# Substitutions in a minibinder against a four helix bundle protein

The target was a four helix bundle protein from Candidatus Aminicenantes bacterium.

Target sequence: MPRIKTTKKHFEIFKIEAERWIRQLGLTEWEVYYSHCKLRLKAQCKYNLIGRNATISLSTEYIDDSIDYDLESDIKRSAFHEVCELLLGPLESMVVQRYALGADDVREETHRIIRRLENFVSNIYKKEHGKSKKCQLQKK

Starting minibinder: MSFAERLIEILRRLGGKAVESINPAISLTEIVIDKIEKLLDPYFYPGISPEVREELEEAREVLKEALEKLKKFREESEEEEEEQ

Predicted starting complex, target first:
């Protein structure tokens, strides 16, 4: 089973892509650290909800099975996937910790996710019209 | 106004520029739905309460409606480009 080594350049691409998605999804309240280390998977996101910190890691080795020509695209997809894990982490944690979970908590978190999706779309609108003006979507 | 209706209203205000945001918006919505479906799968999470299940199912339905409308919006946008 062939393995592909990921380089420091790949790690920089991974970090840049993850940081872009964190901004676009409004996840900037998280303190995010990046690591380039050996993993069983292509990438990983580990987070601590109480401290609002996370480590997003790229594996030093990819498994070459069906990735023919575009390792950089696959690294970008991995970054996107791990940021999505951060987006959904609070919801998953609420469900896993059943004895502490209320239906109102789950509803609040699903509404929060939906709001981040809406804001993502609205941020594209703001970029298209150029000005760094405040059309704030934050009404929490 | 529903989440799906708000998303479509925003996309219509973008006009011809909606194409850049539509594919990522669809992908994100699919990923959220997939996570919720995993959380609802009793093989993976057998002990969620009926009240939590109901909230997750409601969120899934809201997101599925949005996904359907986003895909329809994309199809309409592609047809408009082909005509001119």
């Amino acid at each position: 089973m062939p393995r592909i080594k990921t380089t420091k350049k790949h790690f920089e691409i991974f970090k840049i892509e993850a940081e872009r998605w964190i901004r676009q999804l409004g996840l900037t309240e998280w303190e995010v650290y990046y690591s380039h280390c050996k993993l069983r998977l292509k990438a990983q996101c580990k987070y601590n909800l109480i401290g609002r910190n996370a480590t997003i890691s790229l594996s030093t080795e990819y498994i070459d099975d069906s990735i023919d020509y575009d390792l950089e695209s696959d690294i970008k997809r991995s970054a996107f996937h791990e940021v999505c894990e951060l987006l959904l982490g609070p919801l998953e944690s609420m469900v896993v910790q059943r004895y502490a979970l209320g239906a109102d908590d789950v509803r609040e978190e699903t509404h929060r996710i939906i709001r981040r999706l809406e804001n993502f779309v609205s941020n594209i609108y703001k970029k298209e019209h150029g000005k760094s003006k405040k059309c704030q979507l934050q009404k929490k | 106004m529903s989440f799906a209706e708000r998303l479509i209203e925003i996309l219509r205000r973008l006009g011809g520029k909606a194409v850049e945001s539509i594919n990522p918006a669809i992908s994100l919505t699919e990923i959220v739905i997939d996570k919720i479906e995993k959380l609802l799968d009793p093989y993976f999470y057998p002990g969620i309460s009926p009240e939590v299940r109901e909230e997750l199912e409601e969120a899934r339905e809201v997101l599925k409606e949005a996904l359907e409308k986003l895909k329809k919006f994309r199809e309409e946008s592609e047809e408009e480009e082909e005509e001119q």

Every structure and effect reported here came from a computational prediction, not a measurement.

1. The first variant of the starting design, our initial template, was A25P+V32D. Binder A25 only grazed target F120 and V121, while binder V32 rested against target L88 and I113. Together, the substitutions severely compromised predicted affinity, and no reliable bound structure emerged. Proline can disrupt a helix and aspartate is costly to bury among hydrophobic residues, so either could have been responsible.

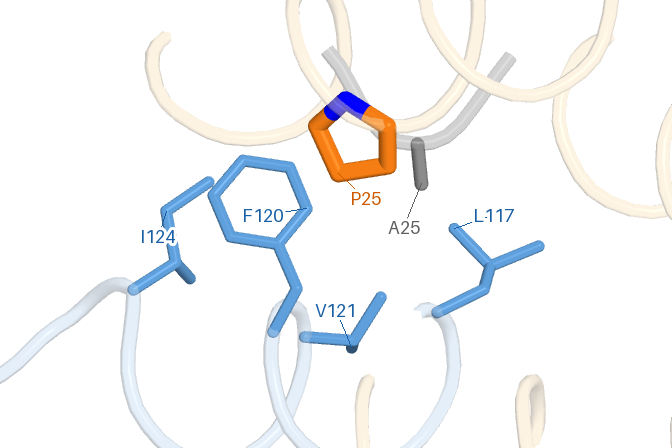
A25P beside target L117, F120, V121 and I124, with the old side chain in gray, the new one in orange and target residues in blue. Throughout, dashed lines are the polar contacts of just the one model drawn; a bond that most other predictions lack is treated as absent in the text.

2. I31M changed a second-helix residue that lay against target F80 and C84. The prediction marked it as affinity-reducing. Methionine kept both neighbours and reached target H81, so the contacts did not explain the decline, though a more flexible side chain may have cost more to hold in place.

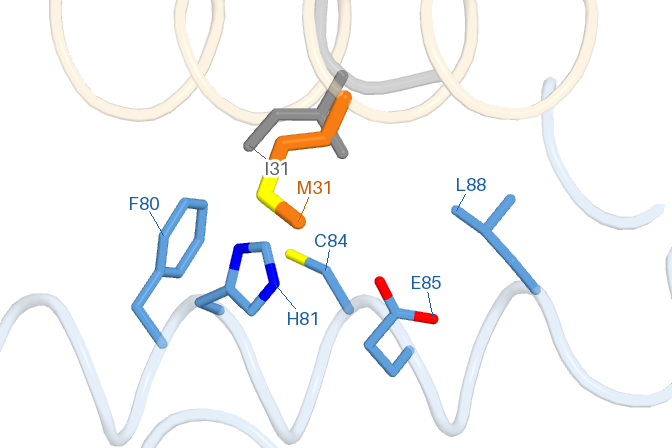
I31M with target F80, H81, C84, E85 and L88.

3. E51V replaced a third-helix glutamate that just brushed target A103. The modelled interaction was disfavoured. Valine settled against A103, but neighbouring binder V52 lost target L101, suggesting that the new contact came at the expense of nearby packing.

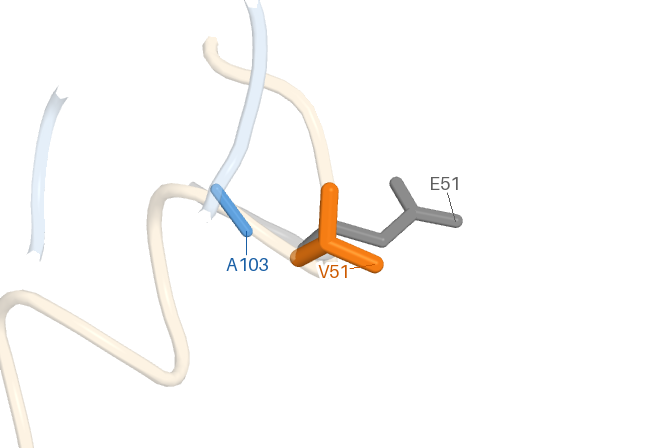
E51V with target A103.

4. G47K added a side chain to a binder loop that had only glancing contact with target R98. It seemed not to matter for predicted binding, and the template stayed unchanged. The lysine sat near the like-charged R98, but perhaps had enough freedom at this edge to make the repulsion tolerable.

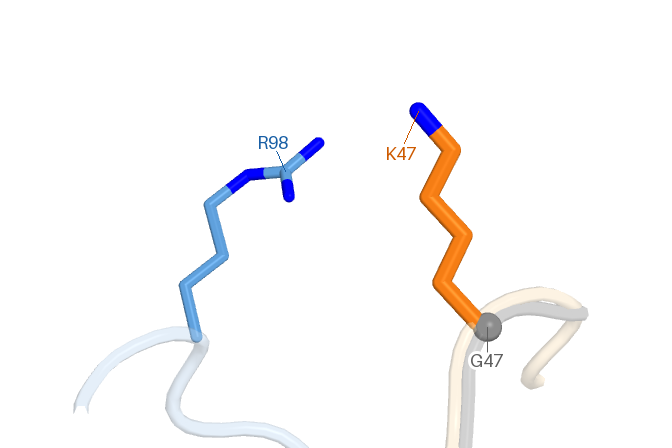
G47K with target R98.

5. E55H altered a third-helix glutamate that touched target A103, V106 and R107 and formed a salt bridge with that arginine. It lowered predicted affinity. Histidine still met A103 and R107 but gave up V106 and the salt bridge, a plausible cause. Elsewhere, binder K35 lost its pairing with target E85.

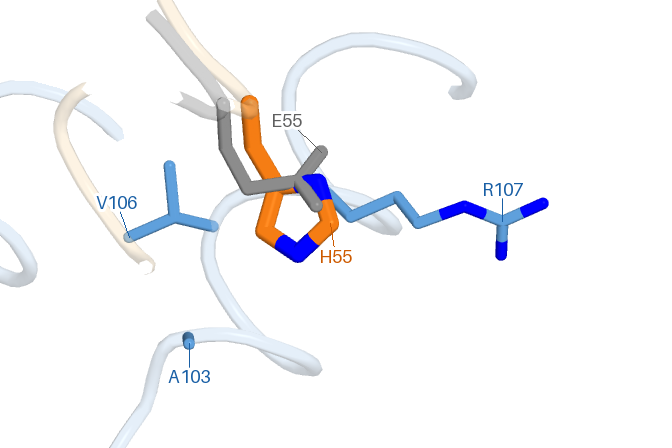
E55H with target A103, V106 and R107.

6. F3M exchanged a first-helix ring that sat against target I114, L117 and E118. With methionine there, predicted affinity was compromised. The same neighbours remained, although binder R6 no longer packed against target E118 and binder V52 lost target L101. A broad, rigid ring probably covered this patch better than a slender chain.

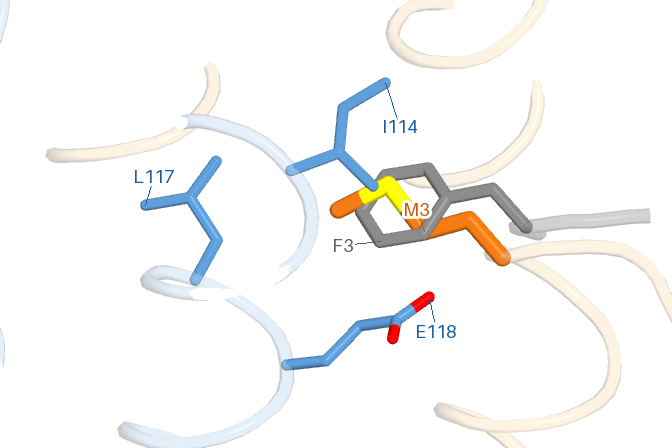
F3M with target I114, L117 and E118.

7. I10Y+L56K involved two binder helices: I10 leaned on target V121, and L56 on target L91 and V106. The pair was predicted to be strongly affinity-reducing and left no trustworthy model of the complex. Lysine likely put charge into a hydrophobic contact, but crowding by tyrosine could also have contributed.

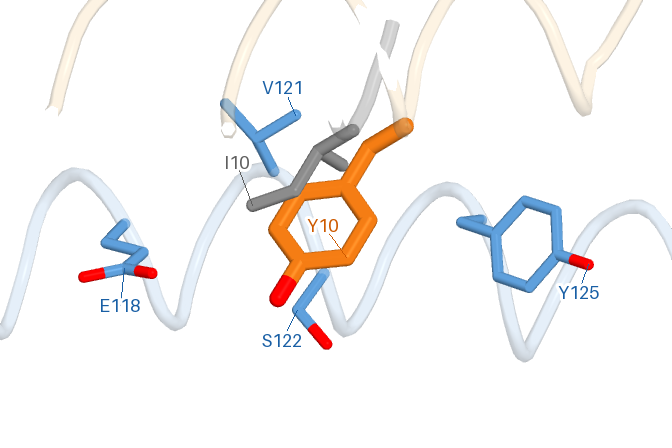
I10Y with target E118, V121, S122 and Y125.

8. E55T+L56E changed the binder's salt-bridge partner for target R107 along with the leucine against target L91 and V106. The modelled interaction was heavily disfavoured, with no dependable placement of the binder. Both charged replacements for L56 had now accompanied a collapse, suggesting a need for hydrophobicity there, though neither was tested alone.

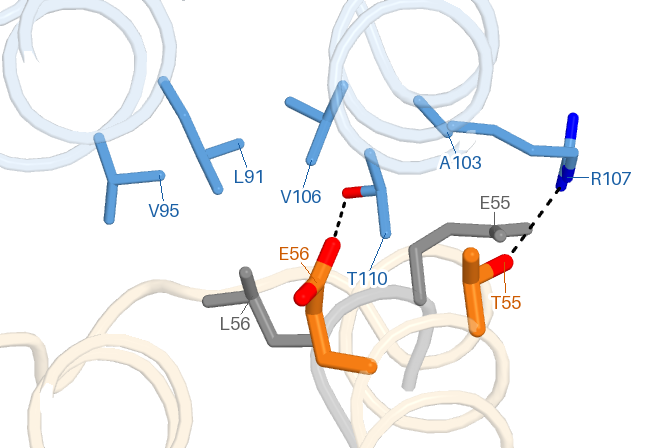
L56E and E55T with target L91, V95, A103, V106, R107 and T110.

9. L28K substituted a second-helix leucine nestled among target L25, F80, L117 and F120. It seemed to hurt predicted binding badly, and the complex could not be modelled with confidence. This single substitution was enough, probably because the hydrophobic pocket offered nothing to compensate a buried charge.

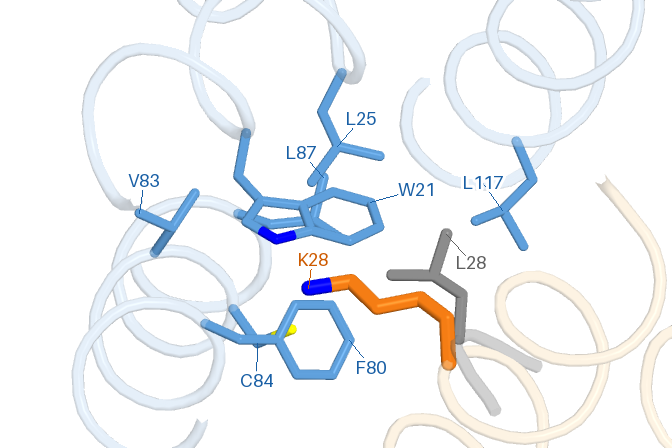
L28K, overlaid on the earlier design's pose, with target W21, L25, F80, V83, C84, L87 and L117.

10. L63F enlarged a third-helix residue that contacted target I114. It raised predicted affinity, and the variant became the template. The ring spanned target I113 as well as I114, and this wider hydrophobic coverage apparently outweighed the contacts lost between binder L28 and target F120, and between binder L56 and target L91.

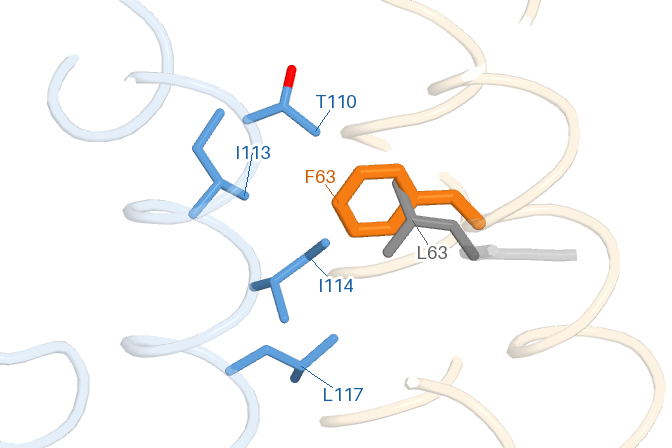
L63F with target T110, I113, I114 and L117.

11. A25M+K38W changed two second-helix residues: A25 scarcely reached target F120 and V121, and K38 had no consistent partner. Predicted affinity improved, and both substitutions joined the template. Methionine packed against F120 and V121, tryptophan lay against target E92, and binder L28 regained target F120. The larger side chains probably filled unused space, but their individual contributions were not separated.

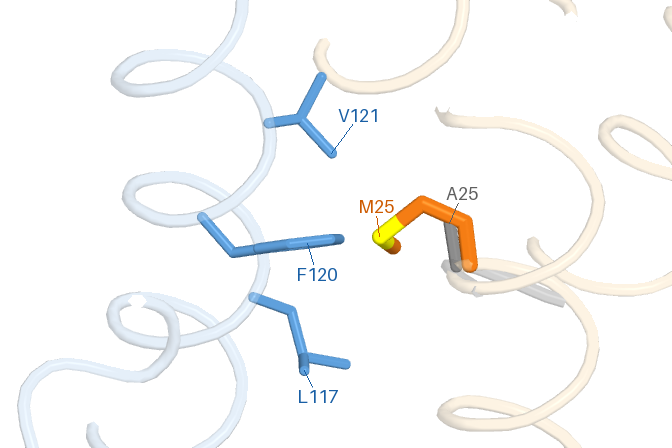
A25M with target L117, F120 and V121.

12. E55H was tried on the updated template, where the glutamate still touched target A103 and V106 and paired with R107. It again registered as affinity-reducing in the prediction. Histidine lost V106 and the salt bridge as before, this time without changes elsewhere, strengthening the case for a local cause.

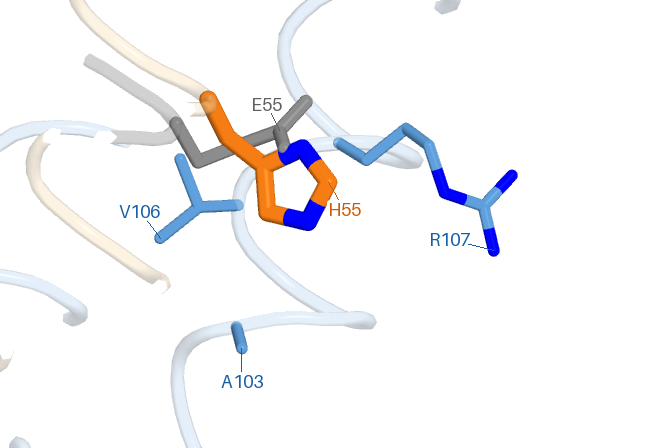
E55H in the updated template, with target A103, V106 and R107.

13. L28M returned to the leucine in the pocket of target L25, F80, L117 and F120. The modelled interaction was essentially unaffected, and the template kept leucine. Methionine met the same residues, consistent with a site that accepted a nonpolar chain of similar size.

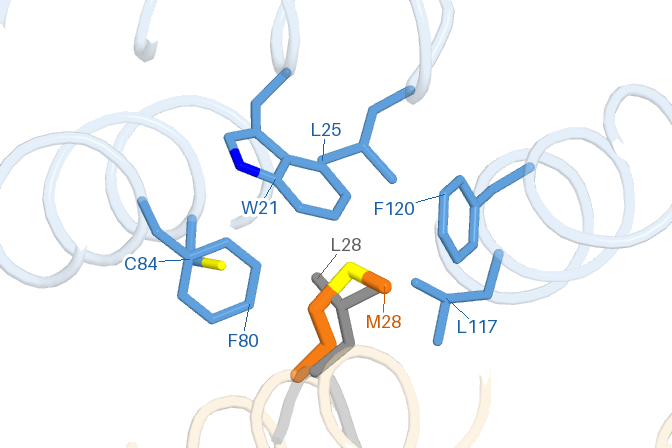
L28M with target W21, L25, F80, C84, L117 and F120.

14. S27R+L28Y changed that pocket leucine and the adjacent serine, which touched target F80. The pair seemed to hurt predicted binding greatly. Arginine stayed against F80. Tyrosine kept target L25 and L117, traded F80 and F120 for L87 and I113, and hydrogen-bonded to the I113 backbone, while binder V32 lost target L88. The ring may have been too bulky to sit as leucine had, although the arginine could have shared the blame.

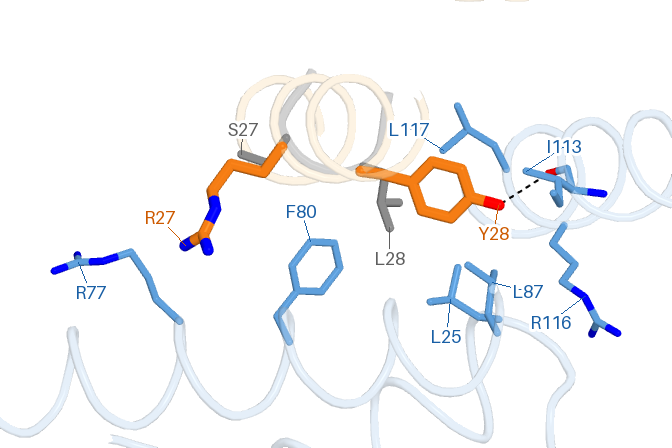
L28Y and S27R with target L25, R77, F80, L87, I113, R116 and L117.

15. L28I moved the branch point of the same leucine, still surrounded by target L25, F80, L117 and F120. It raised predicted affinity and was carried into the template. Isoleucine retained all but F120, and binder I31 lost target F80. The contacts did not account for the gain, though the new shape may have fitted the pocket more comfortably.

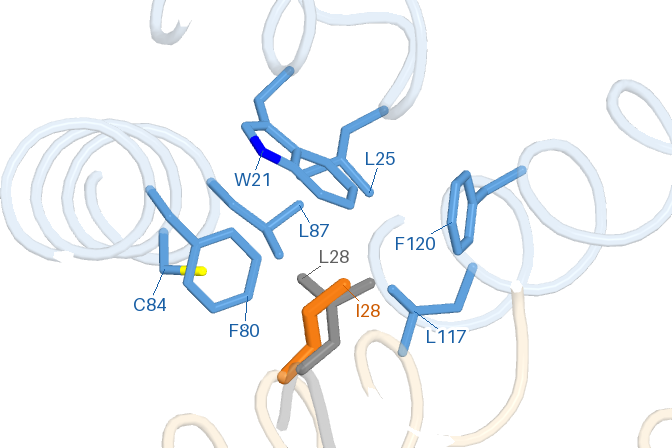
L28I with target W21, L25, F80, C84, L87, L117 and F120.

16. K35R+L39R altered two second-helix residues. K35 bridged target E85 and E92 while lying across L88, and L39 packed against target L91, E92 and V95. Predicted affinity was severely compromised. Binder R35 preserved the lysine's contacts, and R39 added a salt bridge to E92 but lost L91. Trading hydrophobic packing for charge at position 39 was the likelier cause, though neither substitution was isolated.

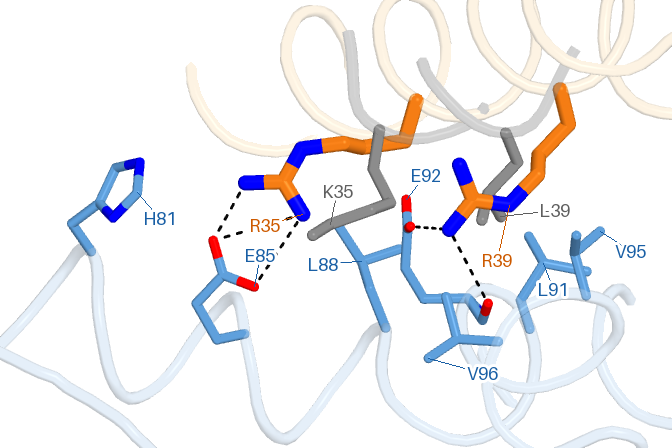
K35R and L39R with target H81, E85, L88, L91, E92, V95 and V96.

17. P24F+A59V enlarged binder P24, which rested on target W21 and F120, and binder A59, which faced target T110. The combination was predicted to be affinity-reducing. Phenylalanine kept W21 but exchanged F120 for F80, and valine stayed on T110. Binder V52 lost target V106, and binder F63 lost target T110 and I113, so added bulk at either site may have nudged the third helix away.

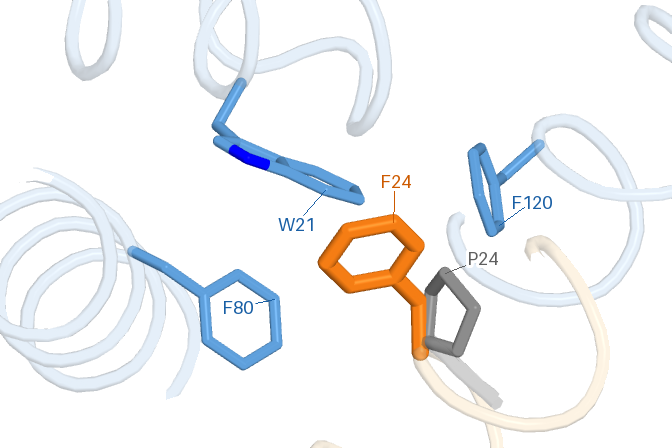
P24F with target W21, F80 and F120.

The best design came from variant 15 and carried A25M+L28I+K38W+L63F. It had a confidently modelled interface and was predicted to bind far better than the starting design.

Final minibinder: MSFAERLIEILRRLGGKAVESINPMISITEIVIDKIEWLLDPYFYPGISPEVREELEEAREVFKEALEKLKKFREESEEEEEEQ

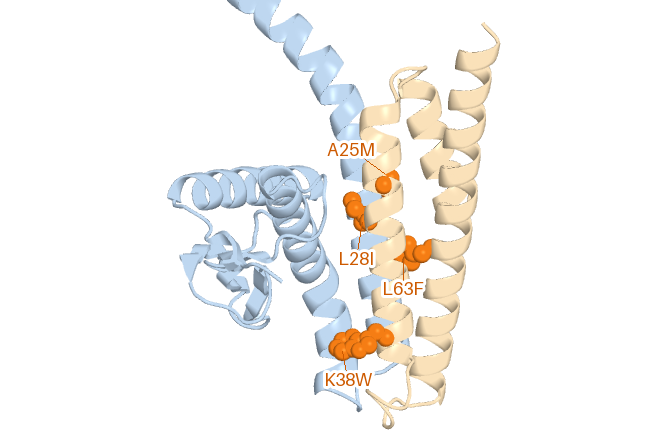
The final complex, with the target in pale blue, the binder in pale orange and side chains that differ from the start as orange spheres.

The predictions favoured a largely hydrophobic binding face with closely matched side chains. Binder position 28, against target L25, F80 and L117, did best with isoleucine and accepted leucine or methionine. Phenylalanine was preferred at binder positions 3 and 63, around target I114, and isoleucine over methionine at 31, against target C84. Binder M25, on target F120 and V121, and W38, on target E92, were favoured as a pair. Binder V32, L39 and L56 supplied further nonpolar packing, although the evidence for keeping them came only from double substitutions.

Among charged residues, the models supported keeping binder K35 between target E85 and E92. They also preferred glutamate to histidine at binder position 55, beside target R107, even though that salt bridge was absent from the final model.

The predictions argued most clearly against burying a charge at binder position 28. More tentatively, they warned against charge at 32, 39 or 56, proline at 25, tyrosine at 10 or 28, and enlarging 24 and 59 together. Extra bulk looked most useful where it extended packing, and a new hydrogen bond or salt bridge did not rescue variants that disturbed it.